The target is a DUF2505 domain-containing protein from Rhodococcus.

Target sequence: MSRRIEHAATYDRSPQLLHTVLLDEAYWRARVEAVGGPAASLDSVERVDGGVEVRLTQSIPAEHLPSVVRKLRSGDLLVQRIERWGSLDGFSASGSFRASVPGTPVTLDGAHALSGDDASTTSRTTGTAKVAVPLVGAKIEKIIAENIAELLVIEQRFTVAWLAQR

Starting minibinder: DDREDRNERMKMELRAFIEEFEEILRETDLDDEDRRELREIIDELRRIMRRAREDPDYFAENREEIFDLLDSLSVLFGIIFFVHPLRAQ

Here is the predicted structure of the unmutated complex.
């Protein structure tokens, strides 16, 4: 059963450089603008003990939602995310994420890891979707988790492009 | 009767949701496993409709659970269409 979020990315840059990017507010602002949706916002970036905590909101345009959903909820569907990264320890760093959709029983939780050497980094993300509804919640969780892994690919592509411009 | 009117409106709204869901399933480019999983969710929505026809108090007694399901499906479709705009054609 593929109810887990699983994603791995490889970069031709050191974990030190990647970690520097993850601490950079300009990176997060550009990422939110590029892949966060039209009403997306970067809510805060806070440096914490050599790492970072980022709070952001992504938007799914109302025009992409079924008409019945638009009757139930006004406006774009908003996803609130918290991304955390710890300090770099040698060639490694750990992180976590949480996402929720206010007013719904849907949450996402997970972990990130960077590892590598002077020339390359592997980034791994694992997590789960939780949908607290009887009988079909697990089926909904599975499909959400699969599509979140695809969002992580989109975010990886942004990061590769960002690194190429440096 | 206000209760009976609310129950009939809820039946209409859920039926409209099921019909729209089926149209999205037919028109969205999904793999076979996802299509099967979504079909099973539609079957649960149909079971809810059947219970509501058999018990006039069903929607009132199960409102929170029914709306939690509908909200969860809204999130599901929102995410699918956000990641795969071409699937929403």

All structures and effects here are computed, and none is confirmed by experiment.

The first variant carries R87K, in binder helix 3, where arginine only grazes target N147. Predicted binding is on par with that of the starting sequence, which remains the working design. K87 finds no stable partner, so this charge-preserving swap probably has little to disturb.

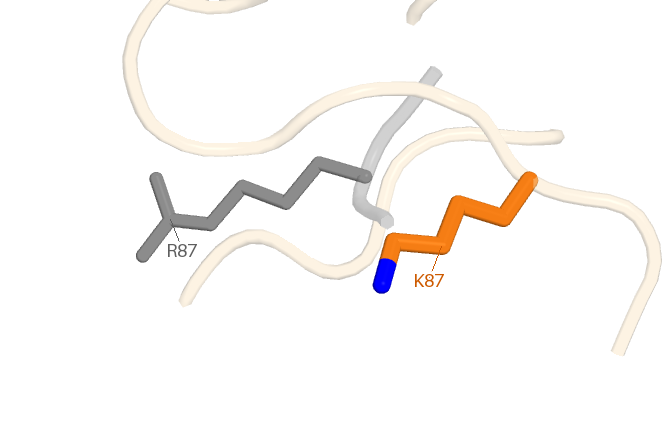
R87K, with the old binder overlaid on the new pose, the old side chain gray and the new orange; target residues, blue elsewhere, are too distant to draw. Throughout, dashed lines are the polar contacts of just the one model drawn; some don't hold up in repeat predictions, and the text doesn't count them.

L73Q replaces a helix 3 leucine that rests against target I140. Predicted affinity drops sharply, and the mutation is discarded. The variant cannot be placed reliably on the target. A polar amide likely suits this hydrophobic contact poorly.

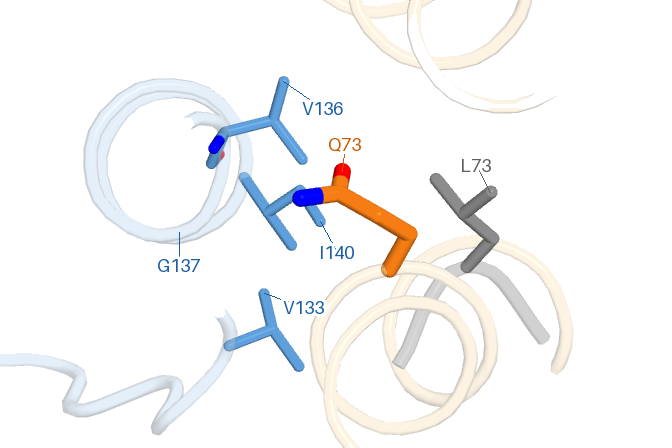
L73Q overlaid on the earlier pose, with target V133, V136, G137 and I140.

V75A trims a helix 3 valine touching target L77, V101, T104 and V106. The mutation has no appreciable effect on modelled binding and is not kept. A75 still reaches target V101 and V106, which may be all the packing this position needs.

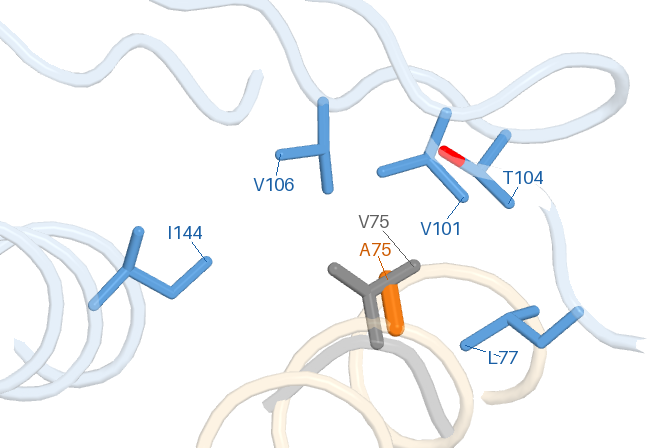
V75A among target L77, V101, T104, V106 and I144.

S74D puts an acid on helix 3, where serine touches target V69. This variant should bind less tightly than the working design, so S74 stays. D74 trades that contact for a salt bridge to target R73, while binder E20 loses its hydrogen bonds to target S67. The ion pair may not repay those losses and the cost of partly burying a charge.

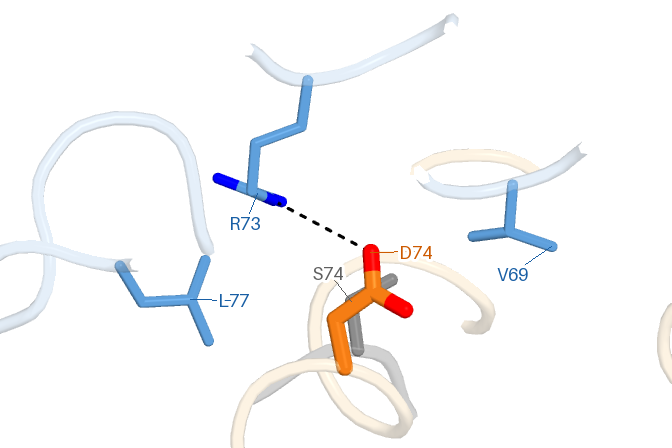
S74D with target V69, R73 and L77.

S72W enlarges a helix 3 serine that lightly brushes target P105, V106, V131, V133 and I140. Predicted binding is far worse than that of the working design, which keeps S72. W72 packs against target P105, V106, K130, V131, I140 and I144, but binder helix 2 loses contacts with target K139 and V136. The indole plausibly acts as a wedge where there is room only for a small residue.

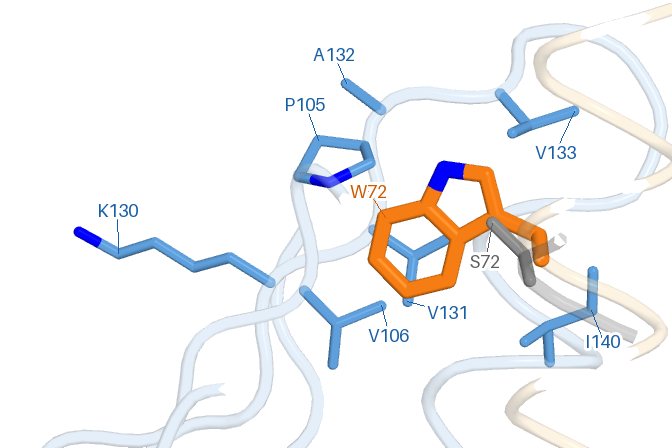
S72W with target P105, V106, K130 to V133 and I140.

L69K places a charge on helix 3, where leucine meets target V133. Computed affinity falls steeply, and L69 is retained. No dependable bound arrangement emerges. The likely problem is stripping water from a charged amine against a nonpolar surface.

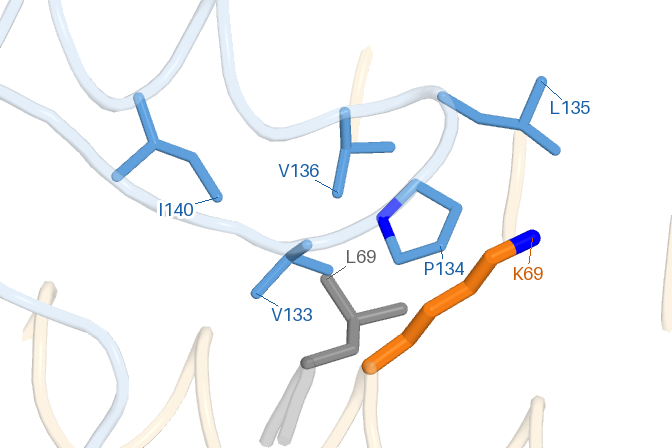
L69K beside target V133 to V136 and I140.

I24R changes a helix 1 isoleucine in marginal contact with target P66. The mutation is predicted to impair binding and is dropped. R24 lies against target H64 and hydrogen-bonds to its backbone, but also approaches target R70. Repulsion between the two arginines may outweigh the new bond.

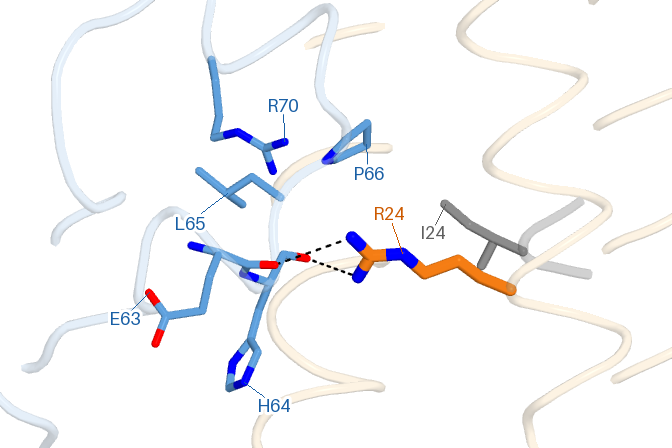
I24R near target E63 to P66 and R70.

L69F swaps the leucine beside target V133 for an aromatic residue. The variant is expected to bind less tightly than the working design and is set aside. F69 reaches target V133, V136 and I140, yet binder E37 loses its salt bridge to target K139, and binder H84 its hydrogen bond to target E150. Taken with L69K, this suggests that the site selects for shape as well as hydrophobicity.

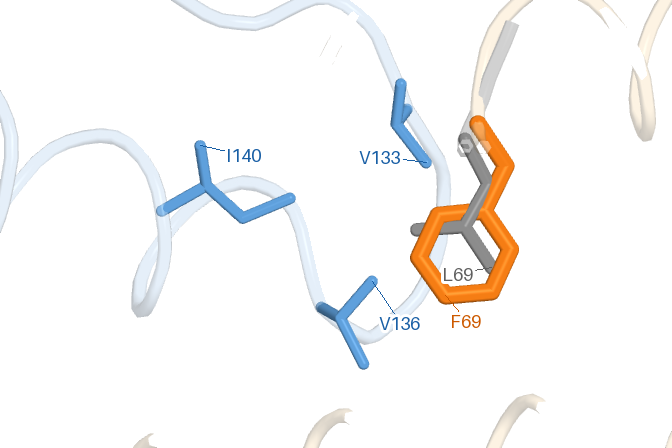
L69F with target V133, V136 and I140.

S74T adds a methyl group to the serine facing target V69. Modelled binding is about level with that of the working design, which is unchanged. T74 keeps that contact and also touches target R73. Unlike aspartate, a small neutral residue seems to fit here without penalty.

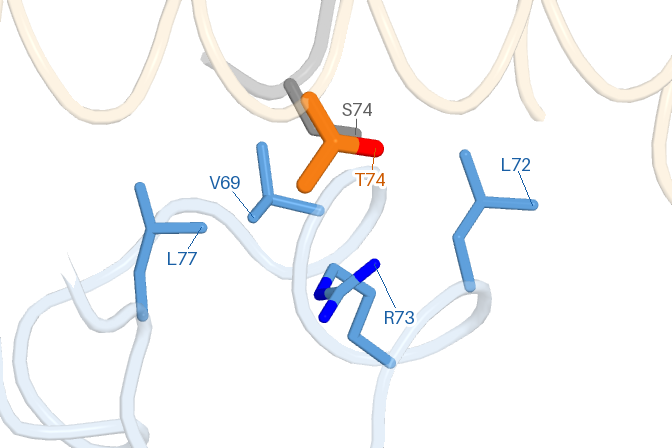
S74T with target V69, L72, R73 and L77.

F81K replaces a helix 3 phenylalanine that leans on target H64. Predicted affinity goes up, and this variant becomes the working design. K81 has no consistent target contact in this model. On binder helix 1, A16 now meets target V68 and F17 meets target L72, while E20 releases target S67. A shift in seating may help, though the contacts at position 81 do not explain the gain.

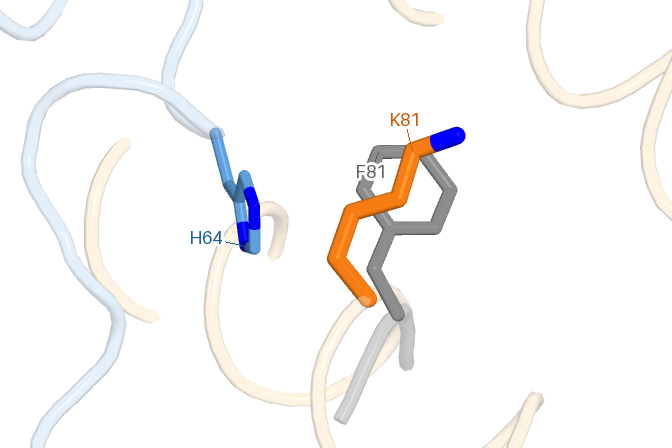
F81K beside target H64.

R87L, made on the F81K background, removes an arginine that now forms a salt bridge with target E150. The mutation weakens predicted binding, so R87 stays. L87 touches target E150 and I154 but cannot pair with the acid, and binder F17 loses target V69 and L72. The positive charge probably matters, consistent with the tolerance of lysine on the earlier background.

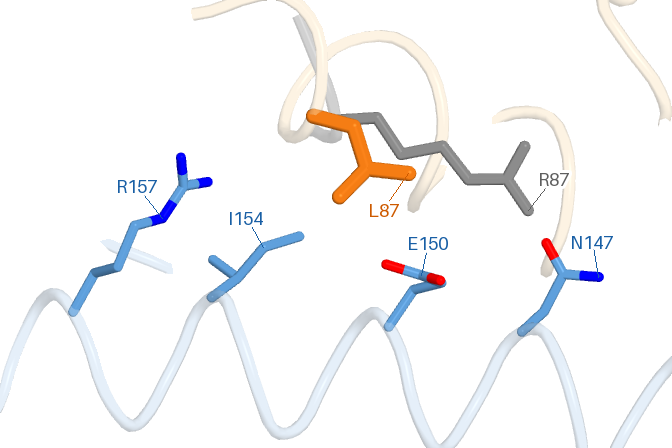
R87L with target N147, E150, I154 and R157.

L70R alters a helix 3 leucine lying against target L72. The variant should bind about as well as the working design and is not carried forward. R70 preserves the contact, perhaps through its aliphatic stem while the charged tip stays in water.

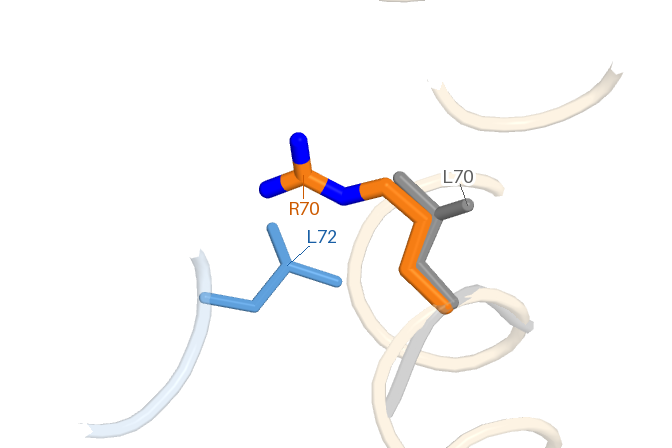
L70R beside target L72.

L76I moves the branch point of a helix 3 side chain that contacts target I140 and I143. Computed binding is much worse than that of the working design, which retains L76. I76 holds both contacts and adds target I144, while binder A16 and F17 lose the contacts gained with F81K. The local contacts do not account for so large a drop; branching next to the backbone may strain the helix or alter its seating.

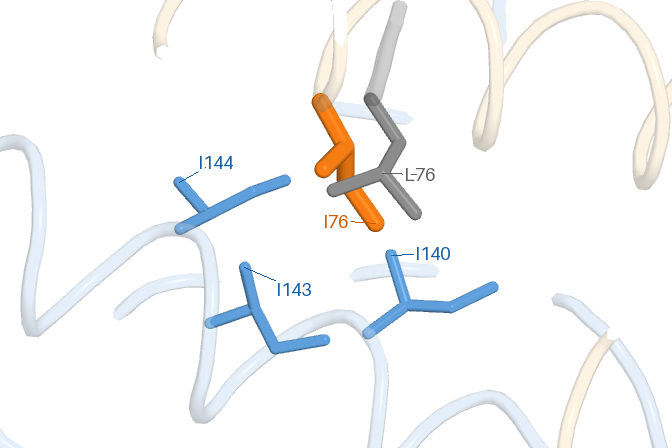
L76I with target I140, I143 and I144.

D34S removes a helix 2 carboxylate that hydrogen-bonds to target N147. Predicted affinity rises, making D34S/F81K the working design. S34 only skims target I143 and E146. Since D34 sits near the acidic target E146 in the starting model, relief of repulsion may be worth more than the lost hydrogen bond.

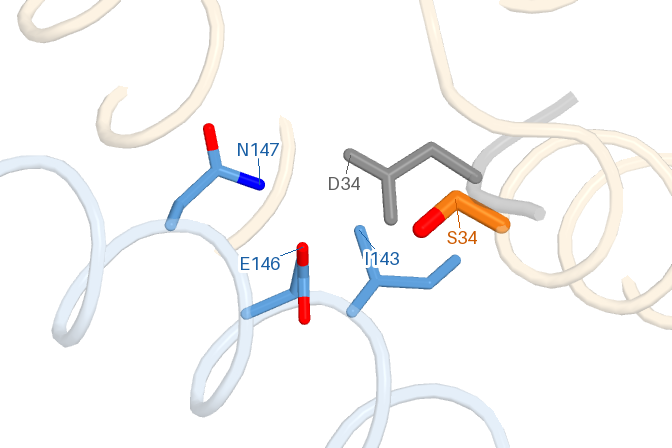
D34S near target I143, E146 and N147.

I79S puts a small polar residue on helix 3, where isoleucine contacts target I144 and N147. The mutation leaves modelled binding essentially unchanged and is not adopted. S79 hydrogen-bonds to target N147, which may offset the lost packing.

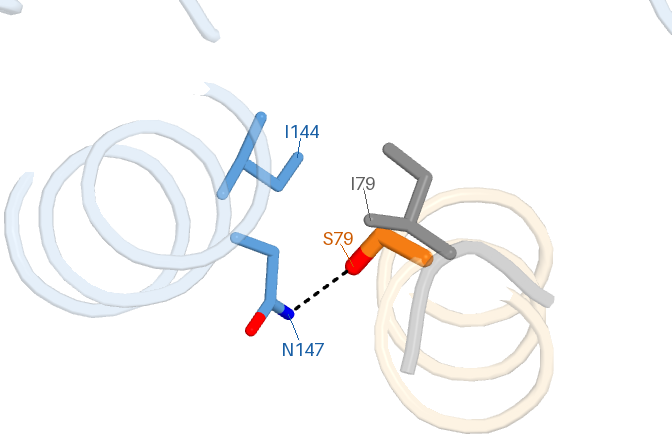
I79S with target I144 and N147.

The best design overall is D34S/F81K, with a confidently modelled interface and far better predicted binding than the start.

Final sequence: DDREDRNERMKMELRAFIEEFEEILRETDLDDESRRELREIIDELRRIMRRAREDPDYFAENREEIFDLLDSLSVLFGIIKFVHPLRAQ

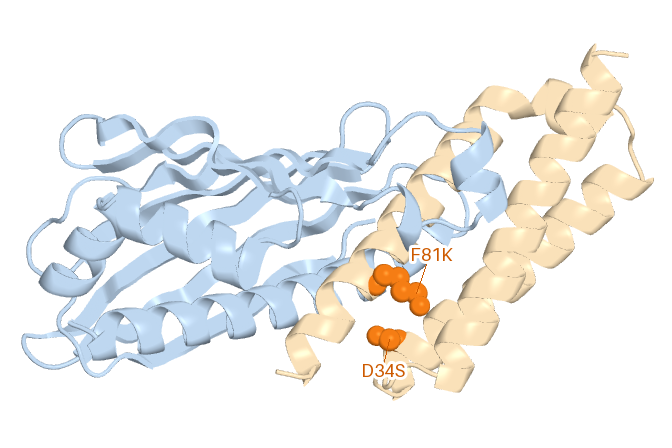
The final complex, with the target pale blue, the binder pale orange and the side chains of binder S34 and K81 as orange spheres.

The predictions favor a binder whose helix 3 lays well-fitted aliphatic side chains against target V133, I140 and I143. Leucine is preferred at binder positions 69, 73 and 76, with a small residue at 72. Charge or an aromatic ring at 69, a polar amide at 73, beta branching at 76 and great bulk at 72 are best avoided, even when they add contacts.

Around this core, the models appear to favor attention to the target's charges: neutral serine at binder position 34 near target E146, and a basic residue at binder position 87 for target E150. On the binder, they also prefer lysine to phenylalanine at 81, serine or threonine to aspartate at 74, and isoleucine to arginine at 24, where arginine approaches target R70. Binder positions 70, 75 and 79 are more forgiving, accepting arginine, alanine and serine respectively, as single mutations, with little change in predicted binding.